# Reading a nanobody interface on a DUF4864 protein, one change at a time

The target is a DUF4864 domain-containing protein from Hyphomicrobiales; the sequence shown may be one domain of it. The binder is a nanobody. Residues are numbered sequentially along each chain, not by an antibody scheme.

Target: MRIPASPCILACLAFTSPLCAHAQSDEDQTQVRTIISRQIAAFEHDDSTAAYSFAAPVLRQAFPTPEDFMASVRSGYSPIYRPKSYSFDGFRTAEGKFIQGVEILGQDGTYWEALYTLVRQDDGTWKIAGCLLVKTAAISA

Starting nanobody: EVQLVESGGGLVQTGDSLRLSCAASGSTDNITYVAWFRQAPGKQRELVARVVVDILTRYADFAKVRFTISRDTAKQTVYLQMSSLRPEDTAVYYCAVVQGTDDYWGQGTQVTVSS

Predicted starting complex, target first:
């Protein structure tokens, strides 16, 4: 071809390996899990400022103050506001987004899956853009 | 409101494949969680596979390679494709869904895998 994709592609391709992508994905997973854990801990202490600090701009636009945000979580998201226990489940990634599943045992014994959507910020950090709660089937004895 | 009917079970031999079906009827809107469980004689019911809002799928360790859960929302049917079946897969297989905050269970379908 008279104009291949670019002569510069040869220099870049030699060292862009799956290892770099894999290492970055592991770091992102660790950051995302840490952010979620710290927000849940902030709920436990009713620290609205800390809980709000993890929110992405889209959430801050929907809830202009930490107090508005906390009130919304308390009234509509009680399983993540006061989990009896939780554990991280699977995840999916797309360009600039991270969807993390969290299995939650609510105080009333109900099981939930929380799907947290996080978005990468310009400084490389992740912020929580939303959370969808889905009740899951109970395991019976 | 939701009724679940499992089908496709039966007696098969080691190494065979089998597809279980779970037909959902009644008011089937807002089904956000679908799962297969199984219960072998003398054992507790255990998760086989589940899907949350068609986004996150999880398999039990014994099922990860050999089983596939899927859902056809047009037919309101949940499937479990089982391959390379072994005698230890012998169990009653149950379909479960969650609609809103209520969970619904089928009556189960027997799978028996002979040597």
């Amino acid at each position: 071809m008279r104009i291949p994709a670019s002569p510069c592609i040869l220099a870049c391709l030699a060292f862009t390996s799956p290892l770099c992508a894999h290492a970055q994905s592991d770091e992102d997973q660790t950051q995302v899990r840490t952010i979620i854990s710290r927000q849940i801990a902030a709920f436990e202490h009713d620290d609205s400022t800390a809980a709000y600090s993890f929110a992405a701009p889209v959430l801050r636009q929907a809830f202009p103050t930490p107090e508005d945000f906390m009130a919304s979580v308390r009234s509509g998201y009680s399983p993540i506001y006061r989990p009896k226990s939780y554990s991280f489940d699977g995840f999916r990634t797309a360009e600039g987004k991270f969807i993390q599943g969290v299995e939650i045992l609510g105080q009333d014994g109900t099981y939930w899956e929380a799907l947290y959507t996080l978005v990468r910020q310009d400084d490389g950090t992740w912020k929580i853009a939303g959370c969808l709660l889905v009740k899951t089937a109970a395991i019976s004895a | 409101e939701v009724q679940l009917v499992e089908s496709g079970g039966g007696l098969v031999q080691t190494g065979d494949s089998l597809r279980l079906s779970c037909a959902a009827s009644g008011s089937t809107d807002n089904i956000t969680y679908v799962a297969w469980f199984r219960q072998a004689p003398g054992k507790q019911r255990e998760l086989v596979a589940r899907v949350v809002v068609d986004i996150l799928t999880r398999y039990a360790d014994f099922a990860k390679v050999r089983f596939t859960i899927s859902r056809d929302t047009a037919k309101q049917t949940v499937y479990l494709q089982m391959s390379s079946l072994r005698p230890e897969d012998t169990a009653v297989y149950y379909c479960a869904v969650v609609q809103g905050t209520d969970d619904y269970w089928g009556q189960g379908t027997q799978v028996t895998v002979s040597s």

Every structure here was computed, and every statement about binding was inferred from those models; nothing was measured.

## CDR2 and CDR3, positions 52 to 56 and 98

The first mutant carried L56K/V98Q. Binding to the target after this pair of changes was predicted to be much reduced, so the working design remained the starting nanobody. Leu56, in CDR2, had rested against the target's Phe91, Arg92 and Leu115, all on strands. Val98, in CDR3, had touched Lys135, Thr136 and Ala137, where a strand runs out into a loop. With lysine and glutamine in their places, the model no longer gave a placement that could be trusted. Both changes swapped a greasy side chain for a polar one, which probably suited these contacts poorly, but the pair can't be separated.

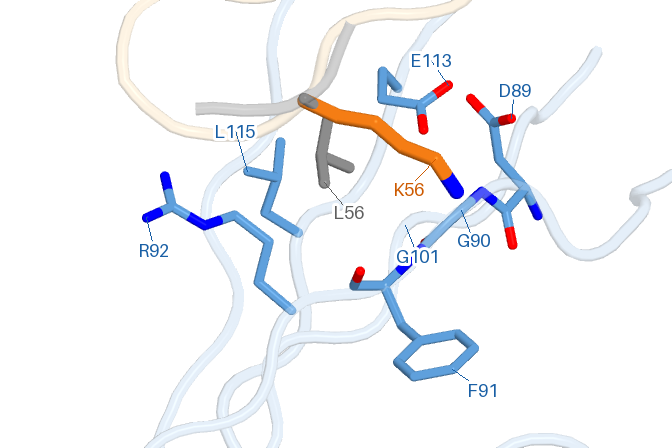
L56K laid onto the earlier design's pose, with the old side chain in gray, the new one in orange and the target's Phe91, Arg92, Glu113 and Leu115 among the residues in blue. Here and below, any dashes link polar atoms that lie close in one sampled model; only those that persist from model to model count as bonds in the text.

The next mutant had a single change, I55W, also in CDR2. Grafting it onto the working design was predicted to improve the grip on the target by a wide margin, and I55W was carried forward. Ile55 had met only Leu115. Trp55 instead lay against Phe91, Arg92 and Ile99. The neighboring Leu56, itself unchanged, gave up Phe91 and Leu115 and took up contacts with Asp89 and Glu113. The likely benefit is that tryptophan's large aromatic surface could cover more of this mostly greasy patch than isoleucine could.

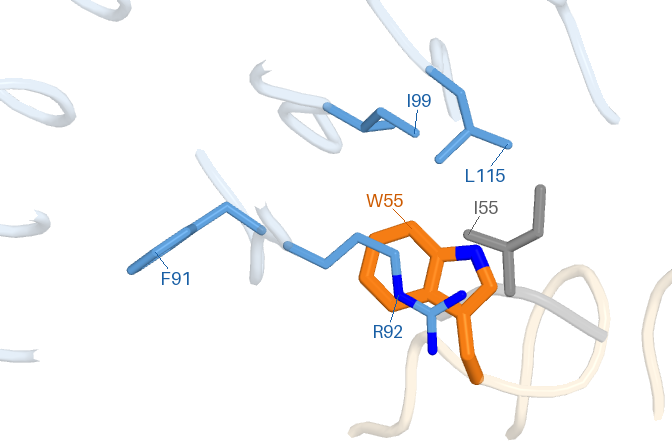
I55W beside the target's Phe91, Arg92, Ile99 and Leu115.

V52P came next, again alone. In terms of binding, it was predicted to be a large step backward from the working design, which kept its valine. Val52 had sat in CDR2 against the target's Glu113 and Val134, and with proline the model lost its confident placement of the nanobody. Proline is also greasy, so lost greasiness is a poor explanation. A more plausible one is that proline restricts the backbone, which may have disturbed the loop.

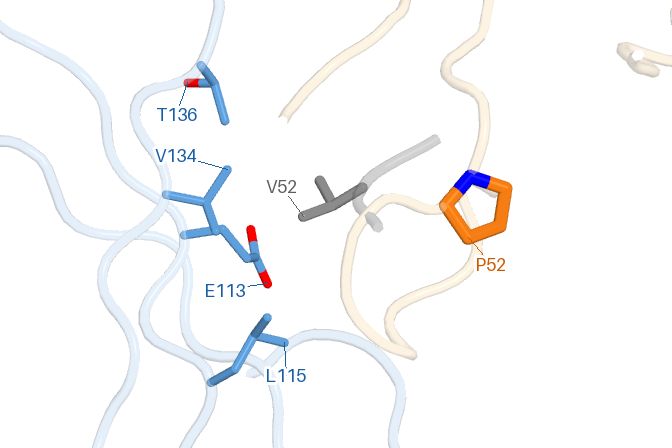
V52P laid onto the earlier design's pose, near the target's Glu113, Leu115, Val134 and Thr136.

## CDR3 beside Trp112 and Lys135

Three changes arrived together in V53E/V98I/T101M. The annotation for this mutant: predicted to bind the target better, a plain gain, and all three joined the working design. In CDR2, Val53 had touched Leu115, while Glu53 touched both Leu115 and Leu132. In CDR3, Ile98 kept Lys135 and Thr136 but lost Ala137. Thr101 had contacted Lys135 and formed a hydrogen bond to it through its own backbone; Met101 kept both and added Trp112. Methionine's longer, greasier side chain may have helped there, though nothing isolates it from the other two changes.

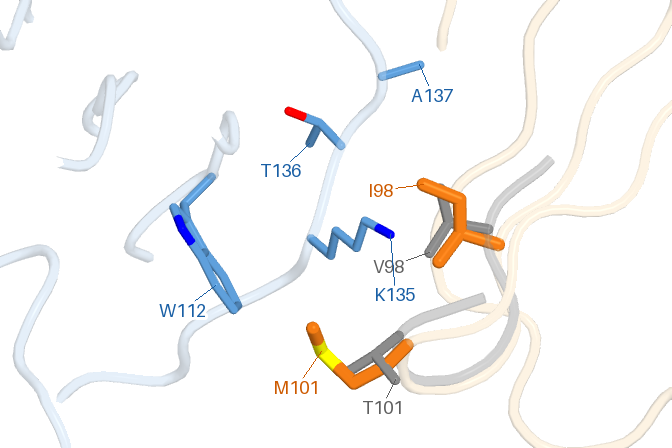
V98I/T101M beside the target's Trp112, Lys135, Thr136 and Ala137.

Another triple followed, V52H/L56N/M101W. The effect on binding was predicted to be strongly detrimental, and the working design stood. Val52 had covered Glu113 and Val134; Leu56 had been touching Asp89, Gly90 and Glu113; Met101 had held Trp112 and Lys135. None of these contacts could be relied on in the new model. Histidine and asparagine are more polar than the residues they replaced, a possible cause, but tryptophan's extra bulk at 101 could equally have mattered.

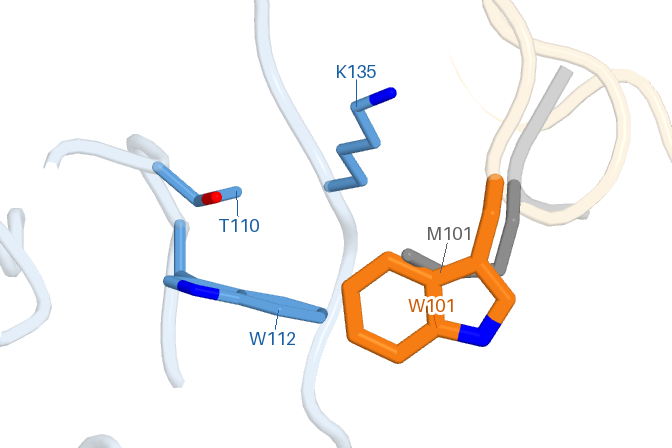
M101W laid onto the earlier design's pose, near the target's Thr110, Trp112 and Lys135.

## Position 55 and the Phe91 patch

The next mutant returned to position 55 with W55D. Binding to the target after this change was predicted to be far weaker, and Trp55 stayed. The tryptophan had been resting on Phe91, Arg92 and Ile99; with aspartate there, no dependable placement emerged. An acid might have been expected to attract Arg92. If it did, that attraction evidently did not make up for the lost aromatic bulk.

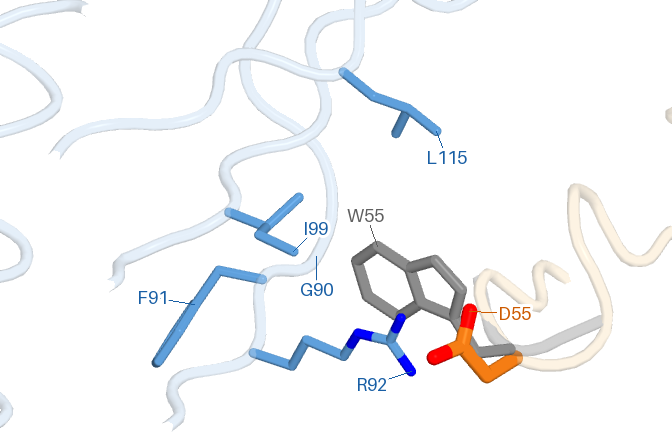
W55D laid onto the earlier design's pose, near the target's Phe91, Arg92, Ile99 and Leu115.

W55T tested the same spot with a small, uncharged side chain. Grafting it onto the working design was predicted to loosen the grip on the target severely, so it was not kept. The same contacts with Phe91, Arg92 and Ile99 were at stake, and again the modelled placement became unreliable. Since threonine carries no charge, aspartate's charge is not needed to explain both results. What the two share is small size and no aromatic ring.

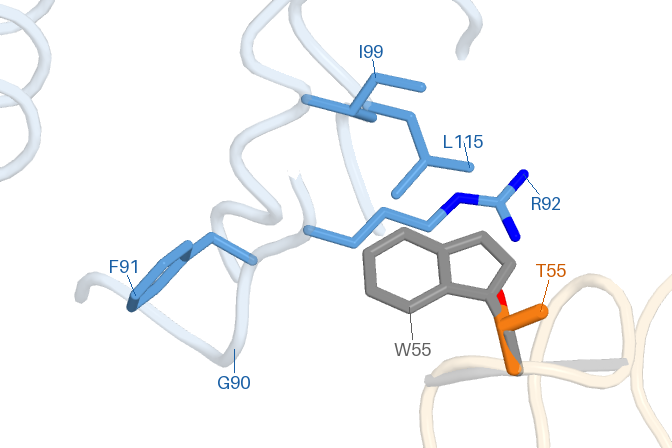
W55T laid onto the earlier design's pose, near the target's Phe91, Arg92, Ile99 and Leu115.

## CDR3 where the strand meets the loop

Back in CDR3, the next mutant combined I98F/M101L. In terms of binding, it was a predicted improvement over the working design, plain rather than large, and it became the new working design. Phe98 kept Lys135 and Thr136 and also reached Ala137, which Ile98 had not. Leu101 held the same contacts as Met101, including the backbone hydrogen bond to Lys135. Elsewhere, the binder's Trp105 gained Ala137, while its Asp103 lost a salt bridge with Lys135. Phenylalanine's larger greasy surface may have outweighed that loss, although the two changes were never tried apart.

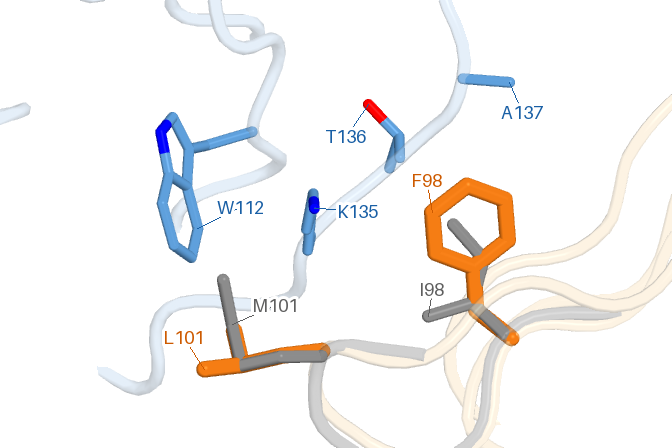
I98F/M101L beside the target's Trp112, Lys135, Thr136 and Ala137.

## Tyr33 and the charged side of CDR2

The following mutant was Y33F/V52R/L101F. The annotation here: predicted to bind the target much worse, leaving the working design as it was. Tyr33, in CDR1, had touched Thr136 and Ala137. Val52 had covered Glu113 and Val134, and Leu101 had held Trp112 and Lys135. No confident placement survived. Arginine could in principle pair with Glu113, but its size and charge may have fitted poorly where a compact valine also met Val134. The other two changes might share the blame.

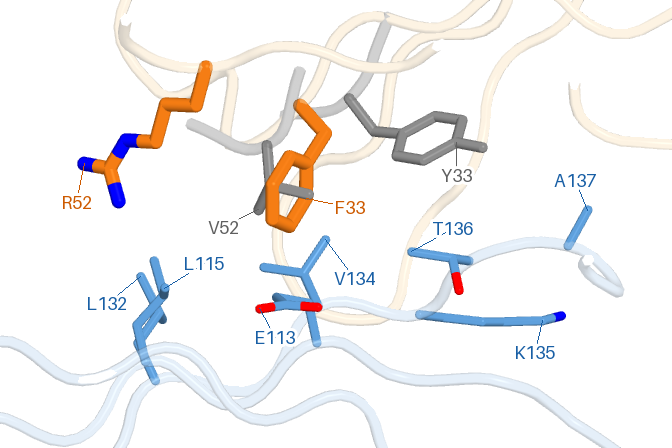
Y33F/V52R near the target's Glu113, Val134, Thr136 and Ala137.

W55Y/R58V brought two CDR2 changes. Their joint effect on binding was predicted to be detrimental, again by a wide margin, and neither was kept. Trp55 had its usual contacts with Phe91, Arg92 and Ile99, while Arg58 formed a salt bridge with the target's Glu103. Valine has no charge with which to form that bridge, a likely part of the problem. Tyrosine is still aromatic, so this mutant does not show whether it could serve at 55.

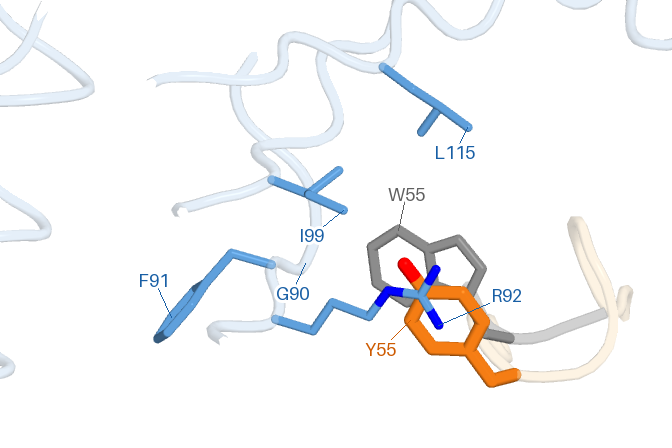
W55Y laid onto the earlier design's pose, near the target's Phe91, Arg92, Ile99 and Leu115.

Next came Y33Q/R50Y/V52K. Binding to the target after these changes was predicted to fall sharply, and the working design carried on unaltered. Arg50, in CDR2, had made salt bridges with two target acids, Asp89 and Glu113. Tyrosine carries no matching positive charge, which may have cost the interface an anchor. Lysine at 52 did add a positive charge close by, yet the combination gave no trustworthy placement. Glutamine at 33 clouds the reading further.

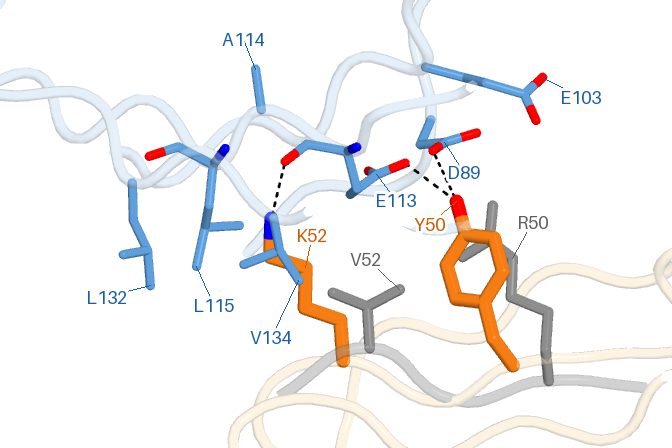
V52K/R50Y near the target's Asp89, Glu103, Glu113 and Val134.

## Gly100 and its neighbors

G100Y was a lone change in CDR3. Grafting it onto the working design was predicted to loosen the hold on the target badly, and glycine was retained. Gly100 had made only slight contact with Lys135, so lost contacts hardly account for such a large effect. Tyrosine's bulk, where glycine has no side chain, may simply have been too much for the space.

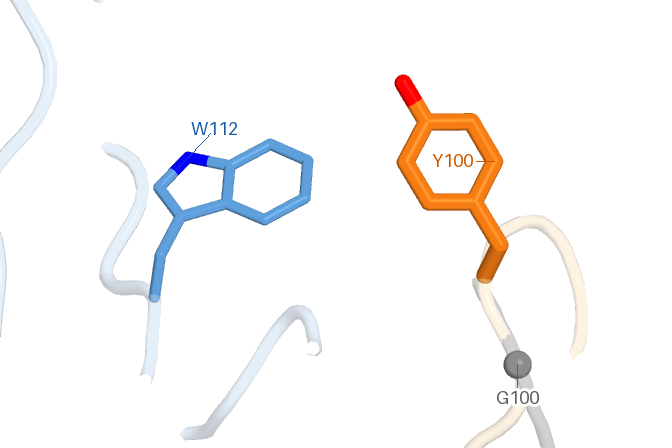
G100Y near the target's Trp112.

Y33F/L56G/L101V touched all three CDRs. In terms of binding, it was predicted to be a long step backward from the working design, which did not change. Leu56 had been lying against Asp89, Gly90 and Glu113, and glycine left no side chain to do so. Valine at 101 was still greasy but shorter than leucine. Tyr33 lost only its hydroxyl. The missing side chain at 56 is a reasonable suspect, not a proven one.

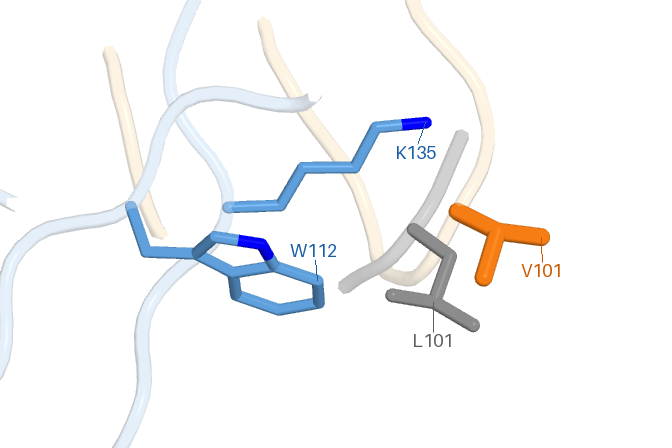
L101V laid onto the earlier design's pose, near the target's Trp112 and Lys135.

A related pair, Y33F/L56H, came after it. The annotation for this mutant: predicted to bind the target far worse, with nothing carried forward. Histidine restored a side chain at 56 but made it more polar than leucine, perhaps a poor match for contacts that leucine had made through greasy surface. Y33F was present again, so its own effect remained unknown.

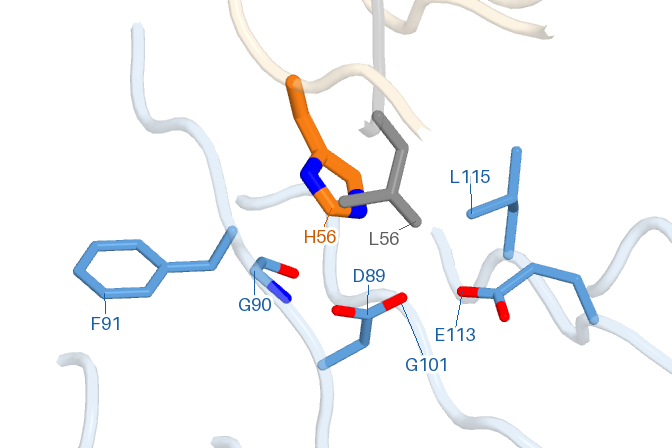
L56H near the target's Asp89, Gly90, Glu113 and Leu115.

E53D/W55T/G100Y was next. The effect on binding was predicted to be heavily detrimental, and the working design held. Glu53 had by then been touching Leu115, Leu132 and Val134. Aspartate keeps the charge on a shorter side chain, but its effect can't be read here: W55T and G100Y had each been predicted to do serious harm alone.

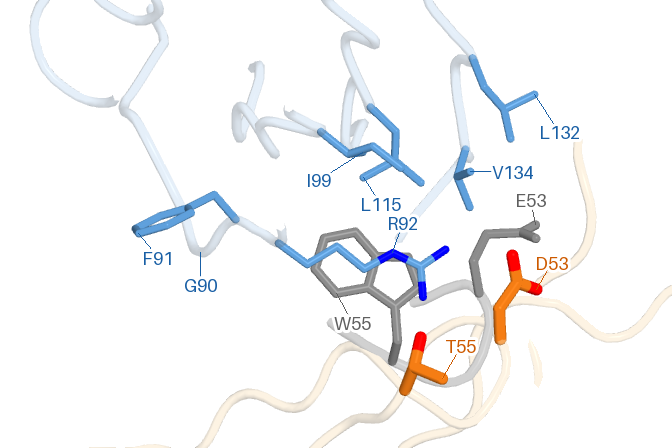
E53D/W55T laid onto the earlier design's pose, near the target's Phe91, Arg92, Leu115 and Leu132.

## Position 53 and the framework edge

The last mutant was Y33W/E53K. Binding to the target after these changes was predicted to be much poorer, and the working design was left intact. This time the contacts could still be compared. Trp33 touched Thr136 and Ala137 just as Tyr33 had, but Lys53 kept only Leu115, losing Leu132 and Val134. In the framework, Gln44 lost Ala141, and the backbone hydrogen bonds from Arg45 to Ala141 and from Leu47 to Ile139 disappeared. The contacts don't reveal which change caused those distant losses.

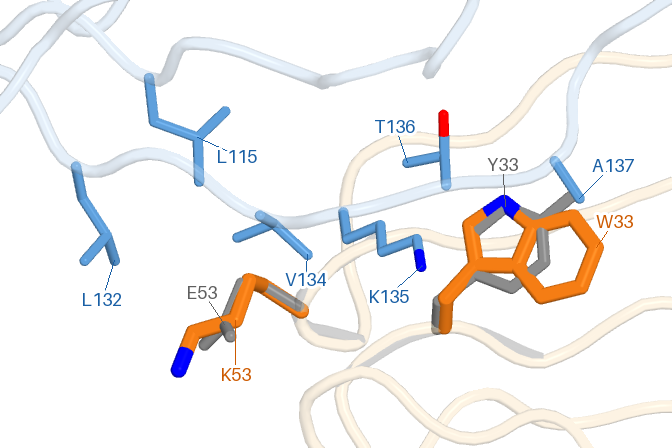
Y33W/E53K near the target's Leu115, Leu132, Thr136 and Ala137.

## The assembled interface

The best design overall was therefore the one reached with I98F/M101L. Relative to the starting nanobody it carried V53E/I55W/V98F/T101L, and it was predicted to bind far better.

Final design: EVQLVESGGGLVQTGDSLRLSCAASGSTDNITYVAWFRQAPGKQRELVARVVEDWLTRYADFAKVRFTISRDTAKQTVYLQMSSLRPEDTAVYYCAVFQGLDDYWGQGTQVTVSS

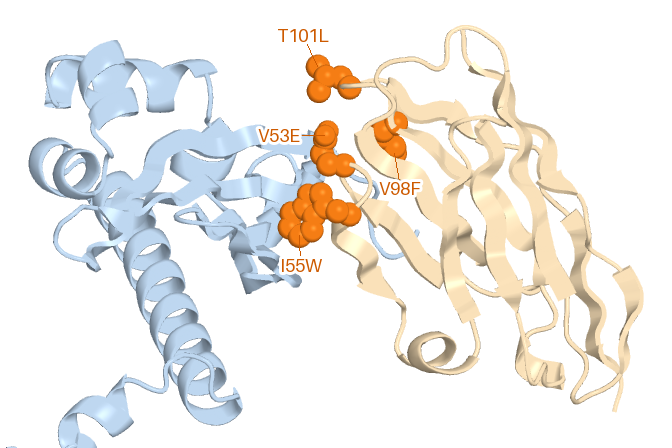
The whole final complex, with the target in pale blue, the binder in pale orange and the side chains that differ from the start as orange spheres.

## What this target wants from a binder

The predictions favored a broad aromatic side chain at position 55, against Phe91, Arg92 and Ile99. Tryptophan outdid isoleucine, aspartate and threonine in single changes; tyrosine was tried only alongside R58V. At 98, greasy residues suited Lys135, Thr136 and Ala137, with phenylalanine in the best design. Leucine served at 101 beside Trp112 and Lys135, though every test there came with other changes.

Valine at 52 and leucine at 56 were the safest choices. Proline at 52 did harm alone, while the polar or charged replacements at both positions, and glycine at 56, failed only in company. Arg50 and Arg58 matched the target's acids at Asp89, Glu113 and Glu103, so keeping their positive charge was favored, with the same caveat. Glutamate at 53 looked better than lysine, again without isolation.

Tyr33 was best left alone, though no replacement was tested by itself. Gly100 called for no added bulk, at least not tyrosine's. Finally, the framework contacts with Ile139 and Ala141 deserved protection: they were present in the best design and partly missing from a much weaker one.